# Shaping a minibinder for a PP2C-like protein

The target is a protein phosphatase 2C-like protein from Micromonosporaceae, possibly a single domain of it.

Target sequence: MRVRIASESGRPDGRNEDWGGASGGVAVVLDGLTEGPATGCRHGTPWYVRQLGDRLLRLGADREAPLTEVLAGAISEVAGLHASTCDLAHPGSPCSTVTIVRDRSDATVDYLVLSDSSVVLDVADGEPVVVTDRSVENFHPDMQAGAARRAVGLTDLIDAQQKIRNRPDGYWVAQVDPRAADHATTGTLPGVRGAALLSDGVSLLVTTFHAVTWPSLLAIGYAQGPAELIRRTRELEDTDPRCERWPRYKHRDDATAAIVKLAPPDPDR

The starting design is a 71-residue minibinder with two helices followed by two strands, and it has no reliably predicted position on the target.

Starting sequence: SISEERKKYYKKQFKEYEKKLKEKYGDRDELTDEEMEEFYEEFRKKHPNFPIVIYNNGKEYEVDFDKPPKQ

Predicted complex (target, then binder):
Amino acid sequence: MRVRIASESGRPDGRNEDWGGASGGVAVVLDGLTEGPATGCRHGTPWYVRQLGDRLLRLGADREAPLTEVLAGAISEVAGLHASTCDLAHPGSPCSTVTIVRDRSDATVDYLVLSDSSVVLDVADGEPVVVTDRSVENFHPDMQAGAARRAVGLTDLIDAQQKIRNRPDGYWVAQVDPRAADHATTGTLPGVRGAALLSDGVSLLVTTFHAVTWPSLLAIGYAQGPAELIRRTRELEDTDPRCERWPRYKHRDDATAAIVKLAPPDPDR
Amino acid sequence: SISEERKKYYKKQFKEYEKKLKEKYGDRDELTDEEMEEFYEEFRKKHPNFPIVIYNNGKEYEVDFDKPPKQ
Repeated sequence: MRVRIASESGRPDGRNEDWGGASGGVAVVLDGLTEGPATGCRHGTPWYVRQLGDRLLRLGADREAPLTEVLAGAISEVAGLHASTCDLAHPGSPCSTVTIVRDRSDATVDYLVLSDSSVVLDVADGEPVVVTDRSVENFHPDMQAGAARRAVGLTDLIDAQQKIRNRPDGYWVAQVDPRAADHATTGTLPGVRGAALLSDGVSLLVTTFHAVTWPSLLAIGYAQGPAELIRRTRELEDTDPRCERWPRYKHRDDATAAIVKLAPPDPDR
Repeated sequence: SISEERKKYYKKQFKEYEKKLKEKYGDRDELTDEEMEEFYEEFRKKHPNFPIVIYNNGKEYEVDFDKPPKQ
């Protein structure tokens, strides 16, 4: 497995709540959720995604461990790191979306997505397989639209979203409860040539801007790298700094992409 | 087999990374983003084949895990 990773803060101060990393046969992209005014945590979201990502890479290296168990273990380990210093029951406790791709060394890939970050699998036969869970968009749709148009305060939306986070009738993210891993979209797929792991700050090229297709996004990623995907994102964001053409919560989002190529397939295939 | 040998390698590399963090910053529970970025960049200069890629500063990293690093 060959991996190229790029991540760029959307903020002038350089604070980045996204995270990208890879280890032997495992790639991870995390999208830390926007904090409310209080979190109950002395560390914050950038620390959380670093700690979670490190554990996902270490635990995910065991190909015998299902990715749901890898994620549950990583969530439990990070919760243990700050349980003595932080209020883990606080609804604003740091949390993240999760994407994972793992090479099984026979052109077969394990994948996992928790929440609305995306895994795009480049399969040998047919269209790319896009894995994401956008169910968070089904909750408070008028508040989401209002926040994106500056008619509703973003803090009010965040408060509403925190009340239904990691609940049976809500949406699921990596936070403090390892049982969130049971709600991930996960599987194993043969015949994979490569993949993209995207925070929503890059997938918006397809889903919001409609500037490229999923096949074109993969082609650009392979030929020019994840940094070019981010550059194209910034170019479009900068044409709409007030978010009027494309309603969004902020001018620039944190943007992270990992582009994965698997070892060349058997020449006979 | 290959998976077991890879587990040992990554476990060793992760332990070395954590050891060097502790040597530089002691028993601190939290480092700033600036401290982590500085540490990671310095660590990677001394360990160019470190199998874990961590990124948060706009630079692109490329690693080929099918080509094991030099010992």

Every structure and binding effect here is computed, not measured. Swaps are made in the binder, and each design is compared with the working design, the best so far.

## 1. Met36Lys + Ile52Leu + Tyr55His

Following these swaps, the complex shows impaired predicted binding. They fall in helix 2, strand 1 and the loop between the strands. Neither version docks convincingly, so contacts cannot explain the loss.

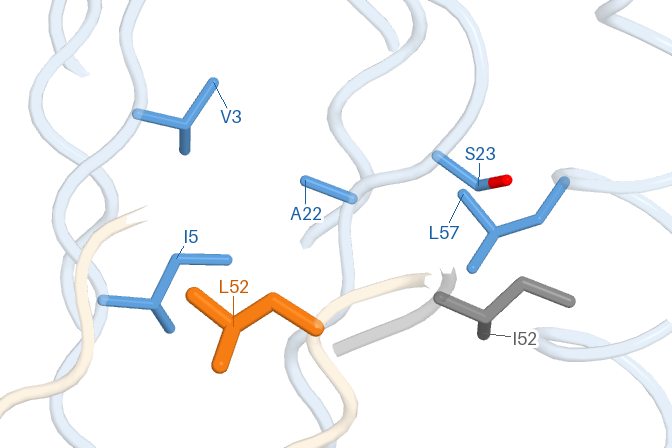
Ile52Leu near target Val3, Ile5 and Ala22, with the old side chain gray, the new one orange and target residues blue. Throughout, dashed lines are the polar contacts of just the one model drawn; the discussion ignores those that don't recur across predictions.

## 2. Ile54Thr + Glu60Phe + Asp64Glu

The prediction for this trio is reduced binding. The loop between the strands trades a hydrophobic side chain for a polar one and an acid for a ring, but placement stays uncertain.

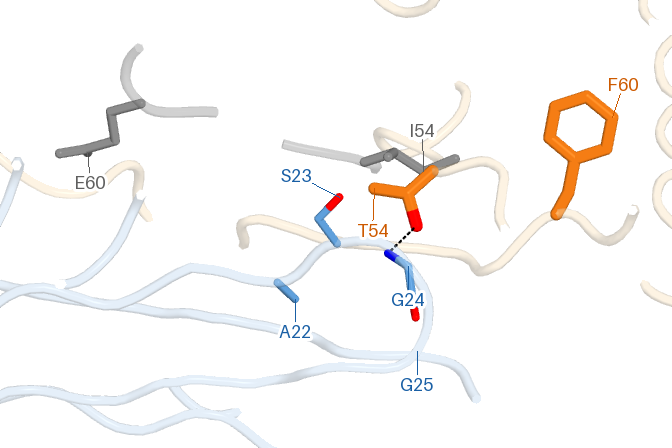
Ile54Thr + Glu60Phe near target Ala22 to Gly25, with the old binder laid onto the new pose.

## 3. Ile52Arg + Asp64Ser

With this pair installed, the design is predicted to be an inferior binder. Strand 1 gains a positive charge and strand 2 loses a negative one, with no trustworthy interface to interpret.

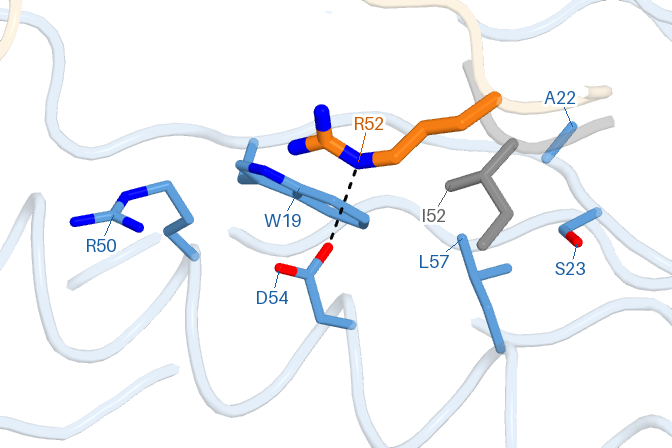
Ile52Arg near target Trp19, Arg50 and Asp54.

## 4. Lys7Arg + Asp64Glu

The modeled complex suggests that these swaps leave binding about the same. Both preserve charge, in helix 1 and strand 2, and docking remains unresolved. The starting sequence is still the working design.

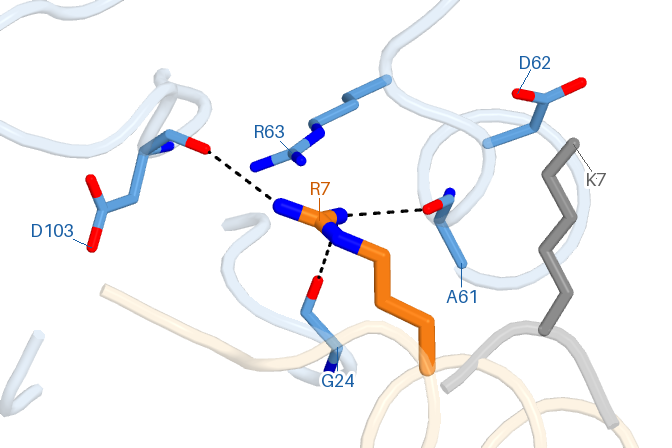
Lys7Arg near target Asp62, Arg63 and Asp103.

## 5. Val53Glu + Asp66Lys

With these swaps, the binder is expected to bind less tightly. An acid enters strand 1 and a charge reverses just beyond strand 2. Again, no dependable contacts explain the result.

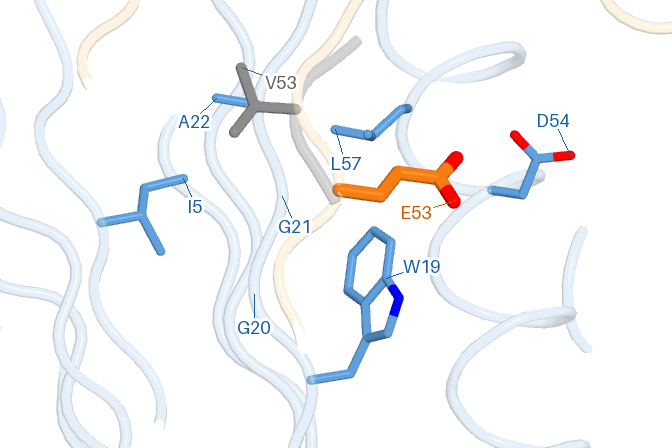
Val53Glu near target Ile5, Trp19 and Ala22.

## 6. Val53Ala + Tyr55Gly + Val63Ala

Following these swaps, the complex shows greatly improved predicted binding. A defined pose appears, with all three new residues forming backbone-to-backbone hydrogen bonds: Ala53 with target Ala22, Gly55 with target Gly20, and Ala63 with target Val3.

This is how strands pair in a sheet. Smaller side chains plausibly let the backbones approach, although no single swap can take the credit. This becomes the working design.

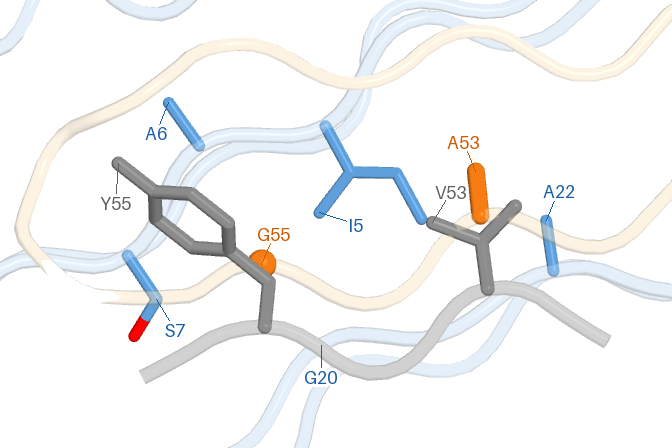
Tyr55Gly + Val53Ala near target Ile5, Gly20 and Ala22.

## 7. Tyr10His + Phe14Glu

Here the predicted effect is reduced binding. In helix 1, Tyr10 rests against target Gly24 and Ala61, and Phe14 against target Leu57 and Arg58. His10 only grazes Gly24, while Glu14 holds no lasting contact despite the nearby arginine. This surface seems to prefer large, greasy rings.

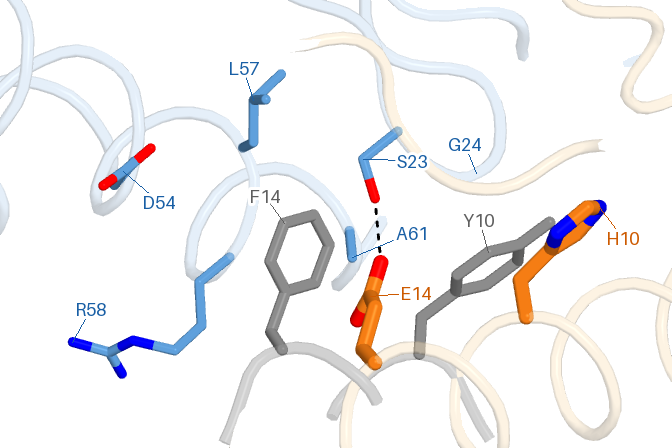
Phe14Glu + Tyr10His near target Gly24, Leu57, Arg58 and Ala61.

## 8. Gly55Gln + Gly58Asn

With these installed, the design is predicted to be a far inferior binder. Both loop glycines lose their backbone pairing, with target Gly20 and Ser7 respectively. Gln55 hydrogen-bonds to target Asn16, Asp18, Pro46 and Arg50, and Asn58 touches target Glu8. However, the binder shifts and Phe14 leaves its patch, so the new contacts apparently fail to repay those lost.

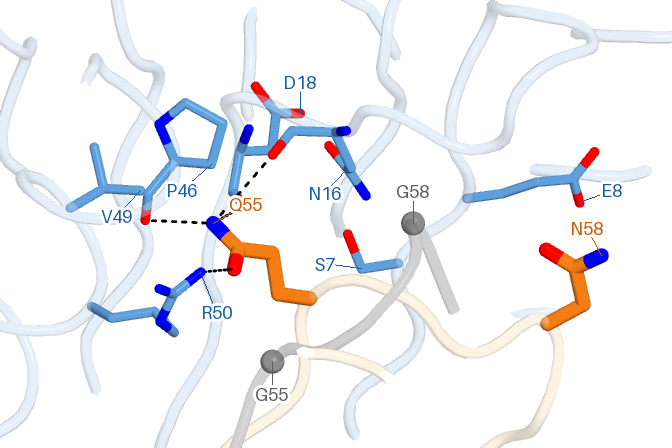
Gly55Gln + Gly58Asn near target Glu8, Asn16 and Arg50, with the old binder laid onto the new pose.

## 9. Phe14Leu + Ala53Ile

The modeled complex suggests that this pair loosens binding. Leu14 still meets target Leu57 and Arg58. Ile53 leans on target Trp19 but lacks alanine's backbone bond to target Ala22, perhaps because its branched side chain hinders pairing. The binder's Lys7 also loses a salt bridge to target Asp62.

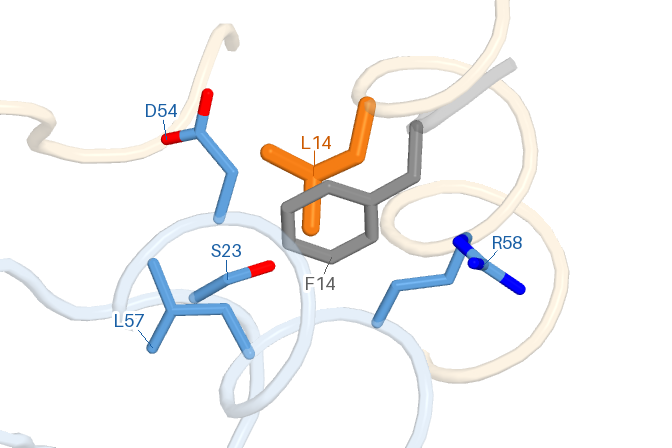
Phe14Leu near target Leu57 and Arg58.

## 10. Tyr17His + Ala53Gln

With these swaps, the binder is expected to bind much less tightly. It no longer docks reliably. Tyr17, in helix 1, both touches and hydrogen-bonds to target Asp54, a reach histidine may lack, and glutamine may crowd the strand pairing at 53. Either could be responsible.

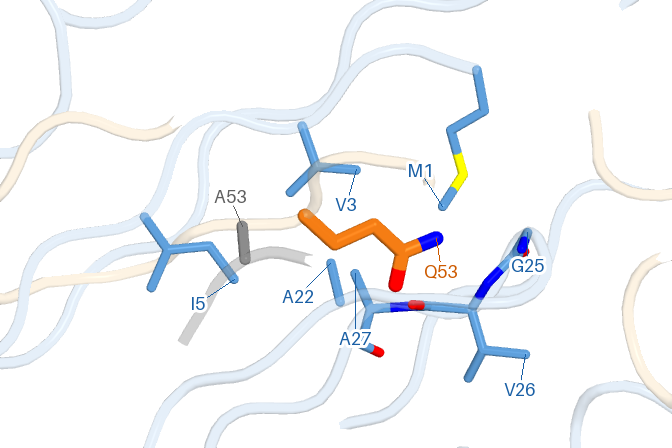
Ala53Gln near target Val3, Ile5 and Ala22, with the variant laid onto the earlier pose.

## 11. Tyr17Asn + Glu18Pro + Glu62Tyr

Following these swaps, the complex shows severely impaired predicted binding. The pose again becomes uncertain. Gone are the tyrosine that bonds to target Asp54 and two salt bridges, from Glu18 to target Arg58 and from Glu62 to target Arg2. Proline, lacking a backbone NH, may also disrupt helix 1.

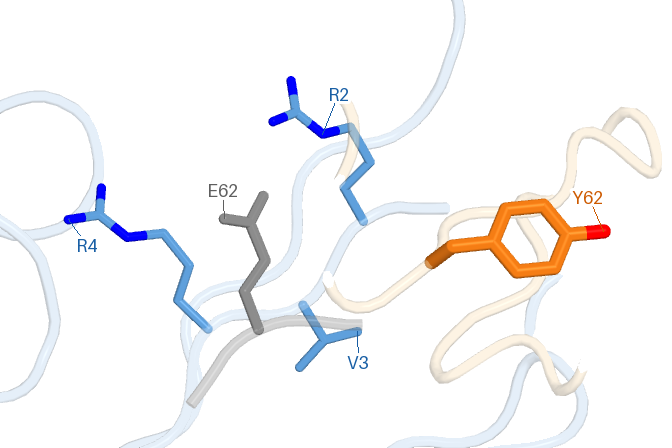
Glu62Tyr near target Arg2, Val3 and Arg4, with the variant laid onto the earlier pose.

## 12. Lys7Leu + Lys15Glu + Gly55Tyr

The prediction for these three is sharply reduced binding. Leu7 touches target Ala61 but cannot keep the salt bridge to target Asp62. Position 15 has no stable contact either way. Tyr55 lies against target Arg50, while the backbone bonds to target Gly20 and Ala22 disappear. As in design 8, bulk at 55 seems to interfere with pairing.

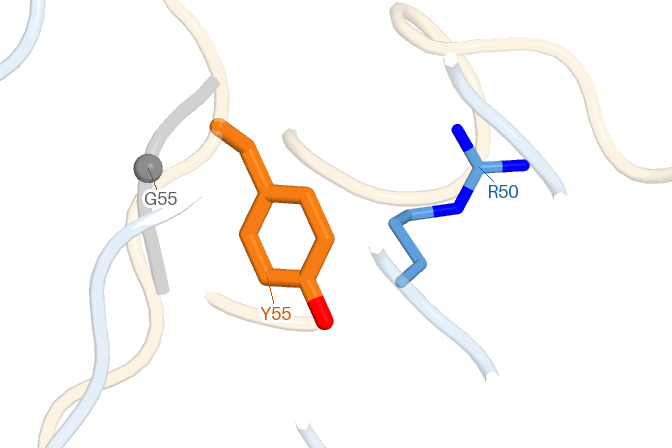
Gly55Tyr beside target Arg50, with the old binder laid onto the new pose.

## 13. Phe14Leu + Arg28Leu

With this pair installed, the design is predicted to be an inferior binder. Leu14 keeps target Leu57 but exchanges target Arg58 for Ser23. Loop position 28 merely brushes the target, at Arg50 before and Trp47 after. As in design 9, Lys7 loses its salt bridge and approaches the like-charged target Arg63, hinting that leucine seats helix 1 differently.

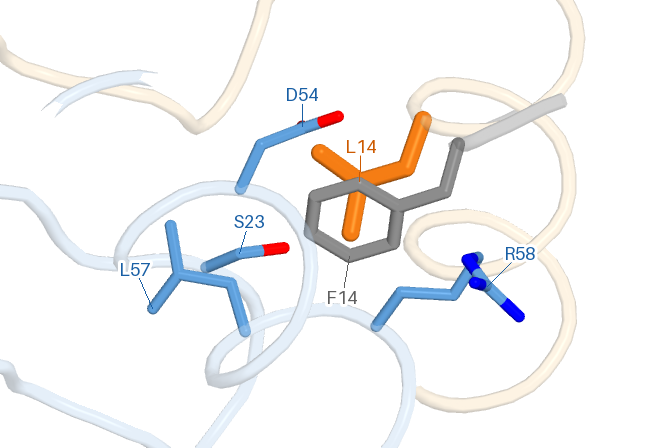
Phe14Leu near target Ser23, Leu57 and Arg58.

## 14. Asn56Trp + Tyr61Phe

The modeled complex suggests that these swaps greatly loosen binding. Asn56 only skims target Ser7, and Trp56 finds no steady partner. In strand 2, Phe61 retains tyrosine's backbone bond to target Ile5. These small contact changes do not explain so large a drop.

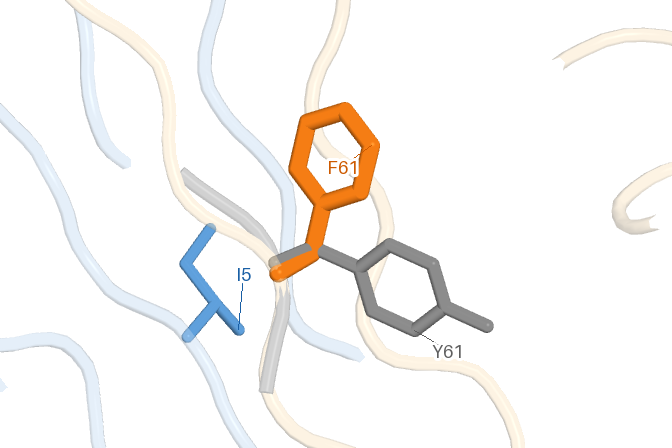
Tyr61Phe beside target Ile5.

## 15. Pro51Ile + Phe65Met

With these swaps, the binder is expected to bind much more tightly. Pro51's backbone bond to target Ser23 gives way to Ile51 pairing with target Ala22 and nestling against target Ile5. Unlike proline, isoleucine has a backbone NH, which may suit this strand. Met65 retains phenylalanine's contacts with target Met1, Ala22, Ser23 and Gly25.

The binder shifts: Phe14 now also reaches target Asp54, though Lys7 loses its salt bridge. Both swaps enter the working design.

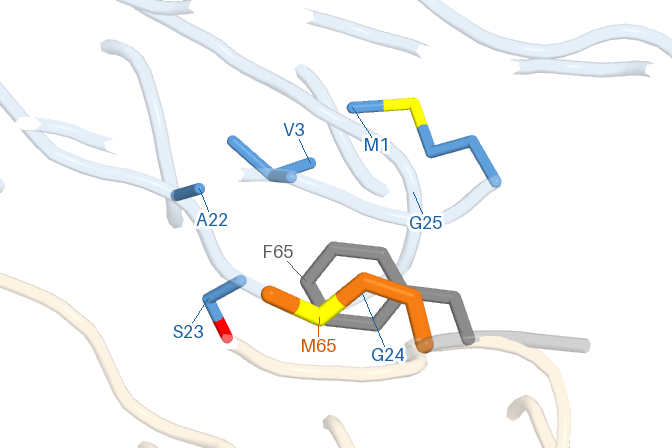
Phe65Met near target Met1, Ala22, Ser23 and Gly25.

## 16. Ile2Leu + Gly58Leu

The predicted effect of this pair is enhanced binding. Near the N-terminus, Leu2 keeps a backbone bond to target Ser105 but loses contact with target Arg63. Leu58 exchanges glycine's pairing with target Ser7 for a backbone bond to target Glu8, and lies against that residue and target Ala227 and Ile230. This added hydrophobic contact is the likelier source of the gain. Both swaps are carried forward.

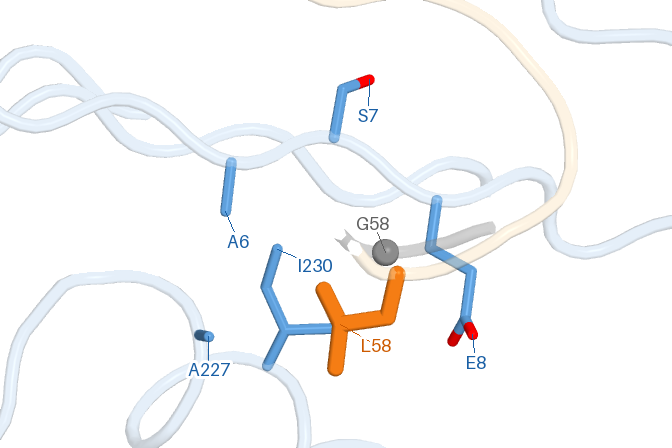
Gly58Leu near target Glu8, Ala227 and Ile230.

## 17. Lys7Leu + Phe14His

With these installed, the design is predicted to be a far inferior binder. Leu7 still touches target Arg63 and removes a like-charge pairing, which might be expected to help. His14 keeps target Leu57 and Arg58 and hydrogen-bonds to target Ser23, but loses target Asp54. The smaller, more polar ring probably suits this patch poorly, though neither swap is tested alone.

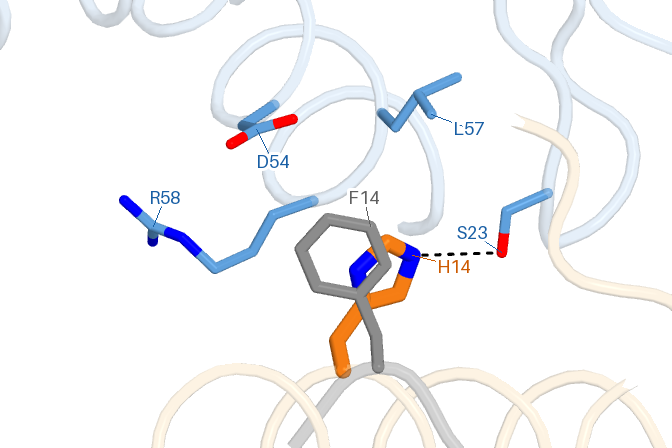
Phe14His near target Ser23, Asp54, Leu57 and Arg58.

## What this target wants

Design 16 is the best overall, with a confidently modeled interface and far better predicted binding than the start. It carries Ile2Leu + Pro51Ile + Val53Ala + Tyr55Gly + Gly58Leu + Val63Ala + Phe65Met.

Final sequence: SLSEERKKYYKKQFKEYEKKLKEKYGDRDELTDEEMEEFYEEFRKKHPNFIIAIGNNLKEYEADMDKPPKQ

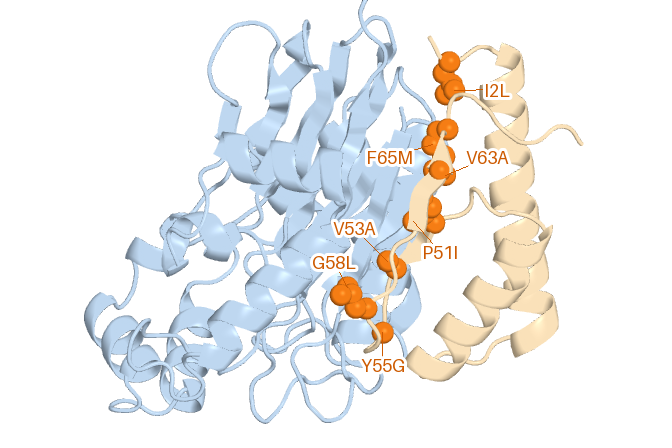
The whole final complex, with the target pale blue, the binder pale orange and side chains that differ from the start as orange spheres.

Above all, the predictions favor backbone pairing with the target's strands. In the final pose, binder positions 51, 53, 55, 61, 63 and 65 pair with target Ala22, Gly20, Ser9, Ile5, Val3 and Met1, respectively. The favored side chains are small at 53, 55 and 63, and hydrophobic at 51, 58 and 65.

On helix 1, the predictions favor Tyr10, Phe14 and Tyr17, covering target Gly24, Asp54, Leu57 and Arg58. Around them, acids meet the target's arginines: Glu18 with Arg58, Glu30 with Arg42, Asp33 with Arg50 and Glu60 with Arg4, although none is tested in isolation.

The predictions argue against enlarging Ala53 or Gly55, putting proline in helix 1, or replacing that helix's contacting aromatic residues with smaller or more polar ones.